User: How can a minibinder cover a patch of exposed aromatic rings while also suiting the charged side chains around it? That is the problem at this site on a cold-shock protein from Phascolarctobacterium.

Target sequence: MFLIGKIRWFRDDKGFGFIARRWGPDIYVHYASVQAEGYRTLHKGQHVCFEIARGKKGLVAINVLPLDMLPLDDPQTADIAANMADFEFL

Starting binder: MEELVKGFPEELRELALIAVKEIEETYGAVAQINPNGSLSLFDGTRVFVLESKDGILVMEVYMEDAEDDEPKYIYEVKEKDGKIVLFKLQ

Here is the predicted structure of the unmutated complex.
Amino acid sequence: MFLIGKIRWFRDDKGFGFIARRWGPDIYVHYASVQAEGYRTLHKGQHVCFEIARGKKGLVAINVLPLDMLPLDDPQTADIAANMADFEFL
Amino acid sequence: MEELVKGFPEELRELALIAVKEIEETYGAVAQINPNGSLSLFDGTRVFVLESKDGILVMEVYMEDAEDDEPKYIYEVKEKDGKIVLFKLQ
Repeated sequence: MFLIGKIRWFRDDKGFGFIARRWGPDIYVHYASVQAEGYRTLHKGQHVCFEIARGKKGLVAINVLPLDMLPLDDPQTADIAANMADFEFL
Repeated sequence: MEELVKGFPEELRELALIAVKEIEETYGAVAQINPNGSLSLFDGTRVFVLESKDGILVMEVYMEDAEDDEPKYIYEVKEKDGKIVLFKLQ
């Protein structure tokens, strides 16, 4: 299930940060989980789509993709882009 | 494993491995290699970062609920009798 969130902060040099959600706790993201060729860094305030996986000790983000990098010709992602307005309140 | 610490200076690799093992055993965290060669270990609520700085091993601690990208705690890591000892730097 894809979710939309907003990068609260991300350490470029260390490749990790947290995704803020409208509801629920922030979600850990490591750059290795970013699904973009050549785009393995994230920026504070950037909107992303992602899935939550249960890691060994907690929830982590996987399949993370910045919303401005969505392949809009893919039916699975076009629906996500249409719902971006709901996240202006983050 | 020795692959995790290849980004560290040779003189710090044994200490870094001891630190990784102790953090994994104590908190159940999983280590990931960061773009700059440092390590992130996420335990579900905290990120421990192990990195070399000026010839010493440094551990930074980031909290899930942090509002910015600054670590909450910074320690120098030393070894005594096969275990890590932490000395607060900030």

Advisor: Rings call for nonpolar partners of matching shape, while charged groups need water or polar partners. The starting binder, our first reference, lays its strands across target Phe16, Phe18 and Tyr28, with loops reaching toward target Trp9, Arg11 and Lys14. All structures and binding effects here are computed, not measured.

User: Binder Asp65 sits in a loop with no steady target contact. Is Asp65→Asn beneficial, detrimental or neutral?

Advisor: Neutral, as predicted, so the reference stays. Asn65 finds no lasting partner either, which may be why removing the charge matters little.

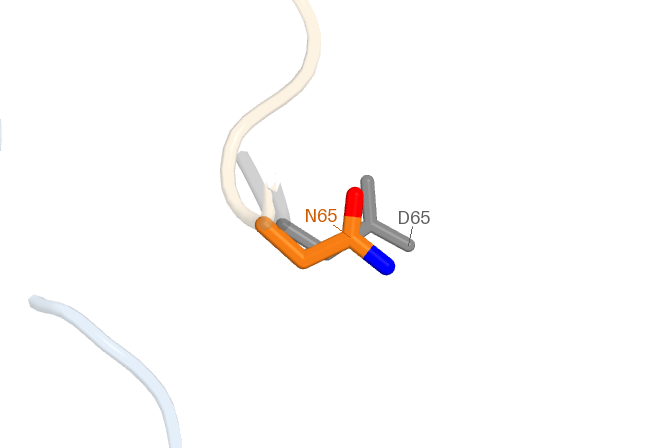
Asp65→Asn, with the old side chain gray and the new one orange; target residues, blue in close-ups, are too distant to appear. These views use one predicted model apiece and draw its polar contacts as dashes; the discussion ignores those that don't recur across predictions.

User: Binder Asn34, on the first strand, rests against target Lys14 and hydrogen-bonds to its backbone and to target His30. How does Asn34→His compare with the reference?

Advisor: It matches it closely in predicted affinity and is not kept. His34 hydrogen-bonds to the target's Asp12 backbone and lies against its Lys14, Gly15 and Tyr31. The old hydrogen bonds go, and binder Pro35 loses contact with target Lys14 and Gly15, so gains and losses may cancel.

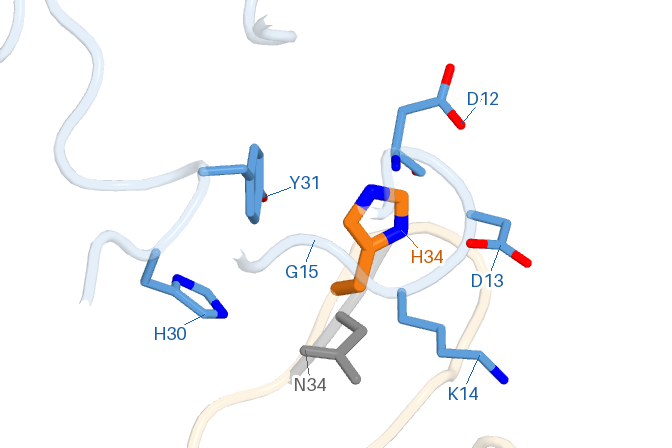
Asn34→His with target Asp12, Lys14, Gly15, His30 and Tyr31.

User: On the same strand, Gln32 hydrogen-bonds to target Tyr28 and touches target His30. Does Gln32→Glu enhance affinity?

Advisor: No, predicted affinity is comparable, and Gln32 stays. Glutamate preserves these contacts, probably because it has a similar shape and also accepts hydrogen bonds. Binder Val30 loses touch with target Lys56.

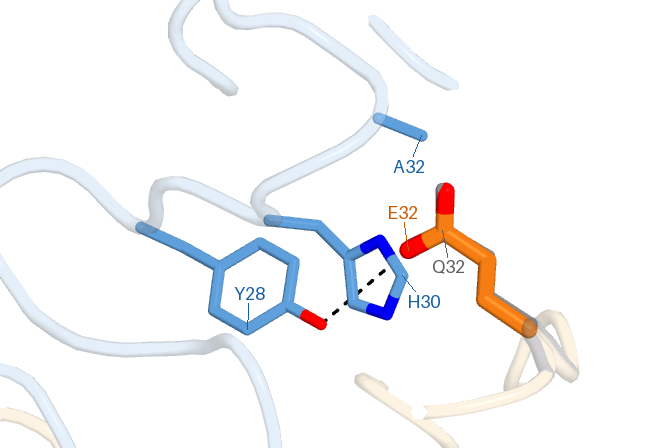
Gln32→Glu with target Tyr28, His30 and Ala32.

User: Binder loop residue Pro35 sits against target Lys14, Gly15 and Tyr31. Which label fits Pro35→Arg: beneficial, detrimental or neutral?

Advisor: Beneficial, by a large predicted margin, and this design becomes the reference. Arg35 forms a salt bridge with target Asp12 and hydrogen-bonds to the target's Tyr39 and its Asp12 and Arg40 backbones, while lying along its Lys14, Tyr31 and Tyr39. Arg35's own backbone also bonds to the backbone of target Lys14, which binder Asn34 releases, and binder Asn36 now touches that lysine. The gain could come from the side chain or from the backbone NH, which proline lacks.

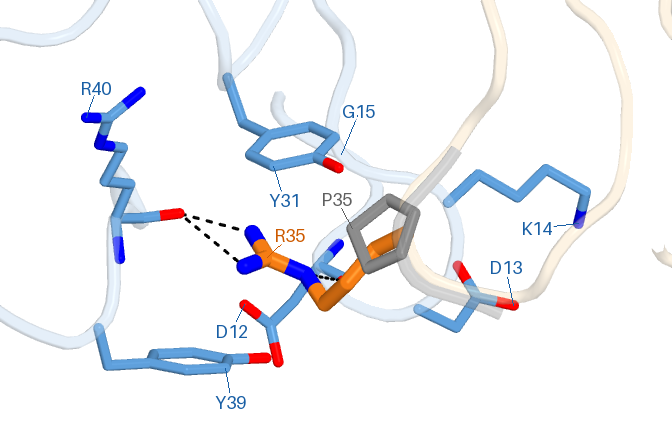
Pro35→Arg with target Asp12, Lys14, Tyr31, Tyr39 and Arg40.

User: Binder Val47, on the third strand, nestles among target Phe16, Phe18 and Tyr28. How does Val47→Tyr compare?

Advisor: It falls far short of the reference in the prediction and is dropped. No reliable bound arrangement emerges, so new contacts cannot be described. A plausible reason is that tyrosine is too large for the space valine fills.

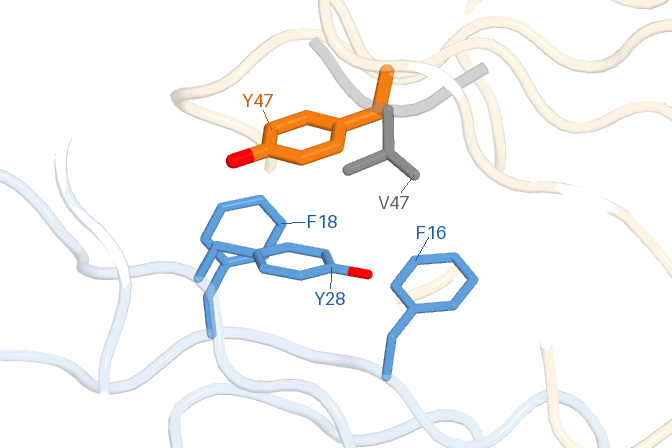
Val47→Tyr with target Phe16, Phe18 and Tyr28.

User: Binder loop residue Asp69 touches target Trp9 and Arg11, and its backbone hydrogen-bonds to that arginine. Does Asp69→Tyr enhance affinity?

Advisor: No, predicted affinity is diminished, so Asp69 stays. Tyr69 keeps those contacts, but binder Asp68 loses its backbone hydrogen bond to target Trp9. The ring may displace the loop, and losing a negative charge near the arginine may also cost something.

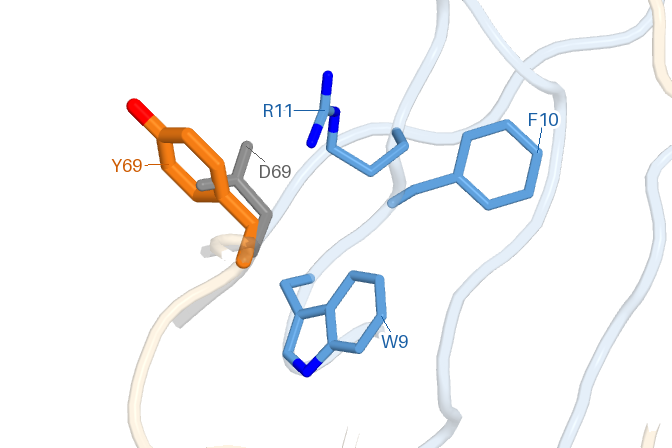
Asp69→Tyr with target Trp9, Phe10 and Arg11.

User: In the same binder loop, Glu67 only grazes target Arg8 and Trp9. Is Glu67→Gln beneficial, detrimental or neutral?

Advisor: Neutral in the prediction, leaving the reference unchanged. Gln67 rests against target Arg8 and hydrogen-bonds to it, which perhaps just offsets the lost charge attraction.

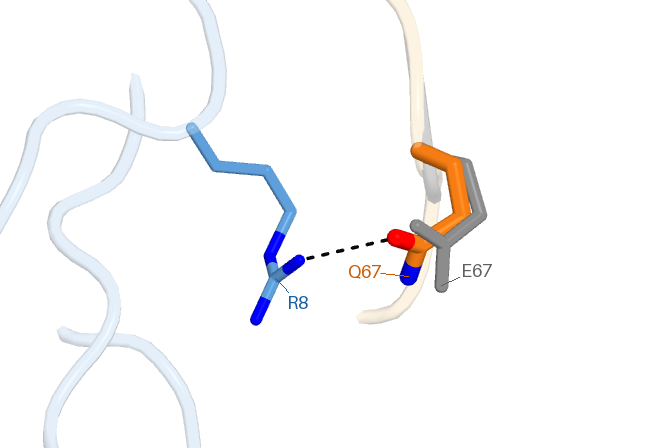
Glu67→Gln with target Arg8.

User: Binder Glu64, also in that loop, leans on target Phe18. How does Glu64→Arg compare with the reference?

Advisor: It outperforms it in predicted affinity and becomes the new reference, with Arg35 carried along. Arg64 still touches target Phe18 and also reaches target Pro25 and Asp26. Binder Asp65 now meets that aspartate and hydrogen-bonds to its backbone, despite their like charges. Swapping a negative charge for a positive one probably helps the loop settle beside this acidic spot.

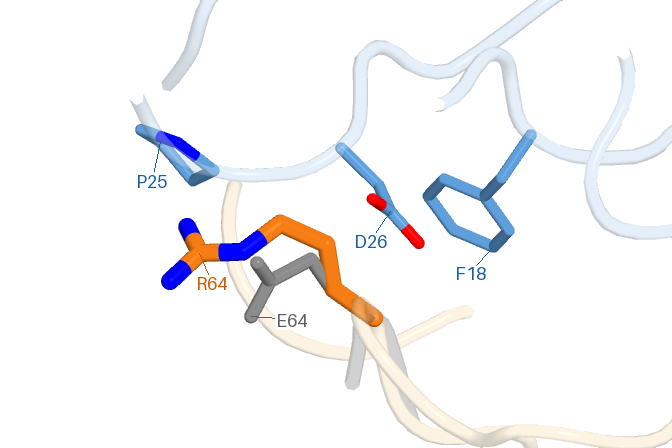
Glu64→Arg with target Phe18, Pro25 and Asp26.

User: The backbone of binder loop residue Asp68 hydrogen-bonds to target Trp9. Does Asp68→Glu enhance affinity?

Advisor: No, computed affinity is comparable, and the edit is not kept. Glu68 retains the backbone bond and adds a salt bridge to target Lys44. Competition from water and the cost of ordering flexible side chains may leave little net benefit.

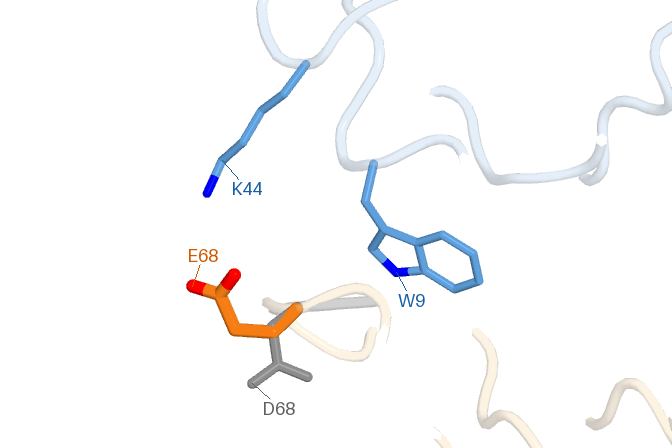
Asp68→Glu with target Trp9 and Lys44.

User: With Arg64 in place, binder Val47 still contacts target Phe16, Phe18 and Tyr28. Which label does Val47→Tyr earn in this setting?

Advisor: Detrimental, again with a large predicted loss, so Val47 stays. Once more the binder cannot be placed with confidence. The repeat suggests a problem of local fit that Arg64 does not relieve.

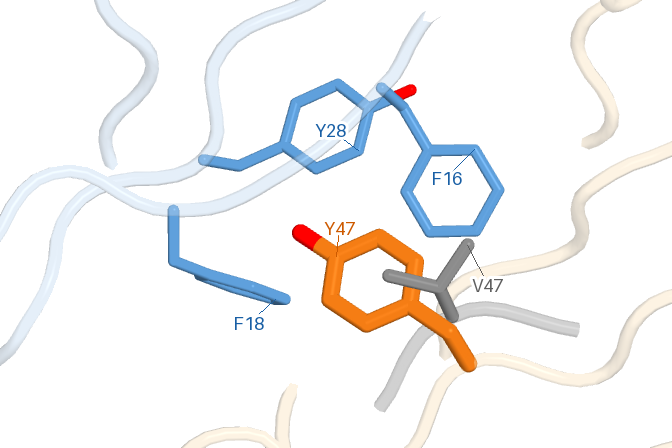
Val47→Tyr in the Arg64 design, with target Phe16, Phe18 and Tyr28.

User: Binder Asp65 now touches the like-charged target Asp26 and hydrogen-bonds to its backbone. How does Asp65→Arg compare?

Advisor: It is predicted to fall short of the reference and is dropped. Although opposite charges might be expected to pair, Arg65 holds no stable contact with the target. Losing the short side chain's fit and hydrogen bond may explain this, as may repulsion from binder Arg64. The neutral asparagine edit comes from a design without that arginine or those contacts.

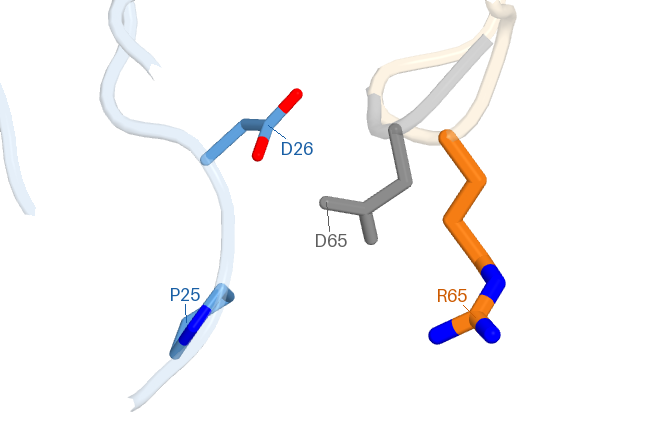
Asp65→Arg with target Pro25 and Asp26.

User: Binder Tyr27, in the first helix, just brushes target Lys57. Does Tyr27→His enhance affinity?

Advisor: No, modelled affinity is comparable, and the reference holds. His27 makes the same glancing contact, suggesting a peripheral position. Binder Asp65 also stops resting against target Asp26, without evident cost.

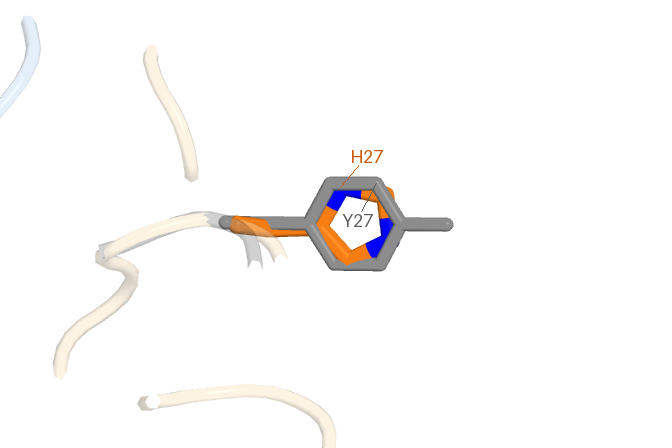
Tyr27→His, with no target residue near enough to be drawn.

User: Binder Val30, on the first strand, lies against target Lys56. Is Val30→Asn beneficial, detrimental or neutral?

Advisor: Neutral by prediction, so Val30 remains. Asn30 scarcely reaches the lysine, which suggests that this contact contributes little.

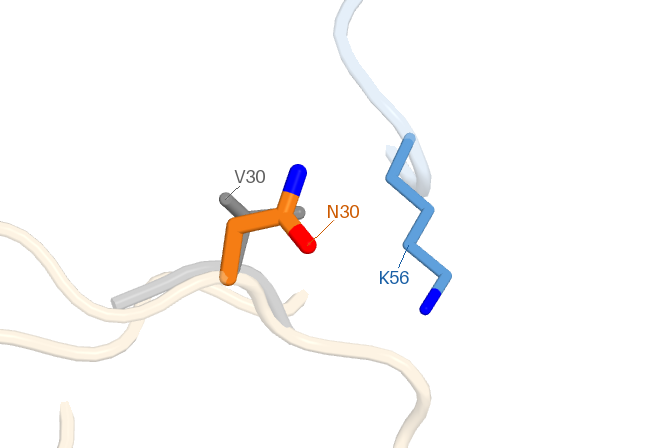
Val30→Asn with target Lys56.

User: Binder Arg35 has its polar links to target Asp12, Tyr39 and Arg40, touches target Tyr31, and pairs backbones with target Lys14. How does Arg35→Ile compare?

Advisor: It closely matches the reference in predicted affinity, and Arg35 is retained. Ile35 gives up the salt bridge and side-chain hydrogen bonds but keeps the backbone bond and sits against target Lys14, Gly15 and Tyr31. Binder Asn36 loses contact with target Asp13. The earlier gain may therefore owe more to replacing proline and supplying a backbone NH than to arginine's charge, though isoleucine's nonpolar contacts could also compensate.

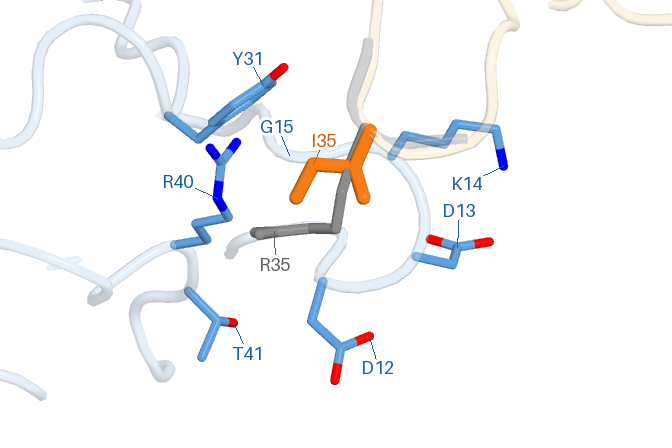
Arg35→Ile with target Asp12, Lys14, Gly15, Tyr31 and Arg40.

User: Binder Phe42, on the second strand, presses against target Phe18, Tyr28 and Val60. Does Phe42→Lys enhance affinity?

Advisor: No, predicted affinity is diminished, and the edit is dropped. Lys42 still touches target Tyr28 but leaves target Phe18 and Val60, and binder Asp65 no longer rests against target Asp26. Binder Lys42 and Gly44 gain hydrogen bonds to the target's Lys57 backbone, binder Gln32 bonds to target His30, and binder Arg35 touches target Gly15. These additions apparently cannot replace a ring covering a nonpolar patch.

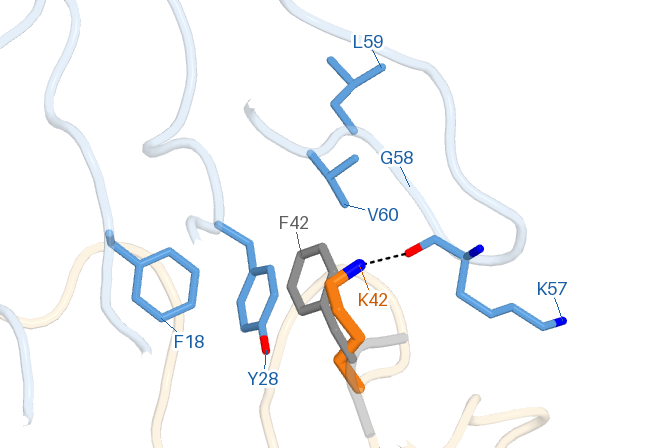
Phe42→Lys with target Phe18, Tyr28, Lys57 and Val60.

User: Starting from the same Phe42 contacts with target Phe18, Tyr28 and Val60, is Phe42→Trp beneficial, detrimental or neutral?

Advisor: Neutral, as computed, so Phe42 stays. Trp42 keeps target Phe18 and Tyr28, loses target Val60 and hydrogen-bonds to the target's Leu59 backbone. Binder Gly44 again pairs backbones with target Lys57. Set beside lysine, this suggests that aromatic contact with target Phe18 is what matters.

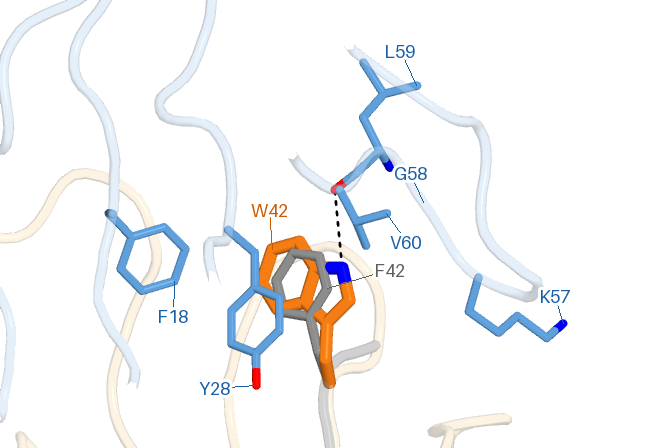
Phe42→Trp with target Phe18, Tyr28, Lys57, Leu59 and Val60.

User: Which design is best overall?

Advisor: The one carrying Pro35→Arg/Glu64→Arg. It is predicted to bind far better than the starting binder, and its interface is modelled with confidence.

Final binder: MEELVKGFPEELRELALIAVKEIEETYGAVAQINRNGSLSLFDGTRVFVLESKDGILVMEVYMRDAEDDEPKYIYEVKEKDGKIVLFKLQ

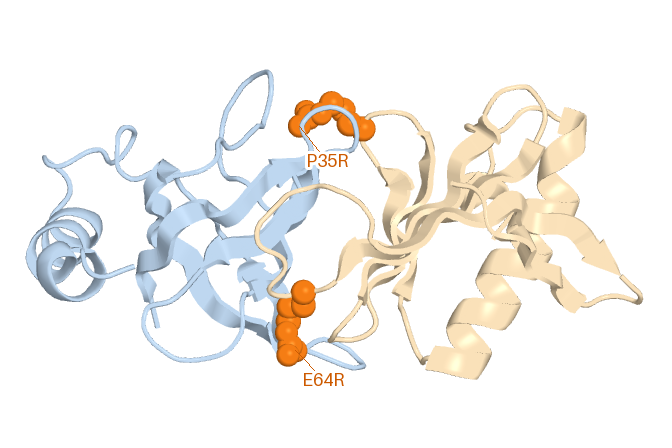
The whole final complex, with the target pale blue, the binder pale orange and the Pro35→Arg/Glu64→Arg side chains as orange spheres.

User: What does this target want from a binder?

Advisor: The predictions favor a closely fitted nonpolar center over target Phe16, Phe18 and Tyr28. That means a compact valine at binder position 47 and an aromatic ring, phenylalanine or tryptophan, at 42. Binder Val49 and Tyr62 also cover target Phe16, and binder Glu60 pairs with target Lys14, though no edit tests these.

Around that center, they favor a residue at binder position 35 whose backbone can donate a hydrogen bond to target Lys14, with arginine and isoleucine serving about equally. They also favor arginine at binder position 64, near target Asp26, with aspartate retained at 65 and 69. The edits tried at binder positions 27, 30, 32, 34, 67 and 68 change predicted affinity little, even when they add a hydrogen bond or salt bridge.

On these predictions, the binder should avoid proline at 35, lysine at 42, arginine at 65 beside Arg64, tyrosine at 69 and, especially, the bulk of tyrosine at 47.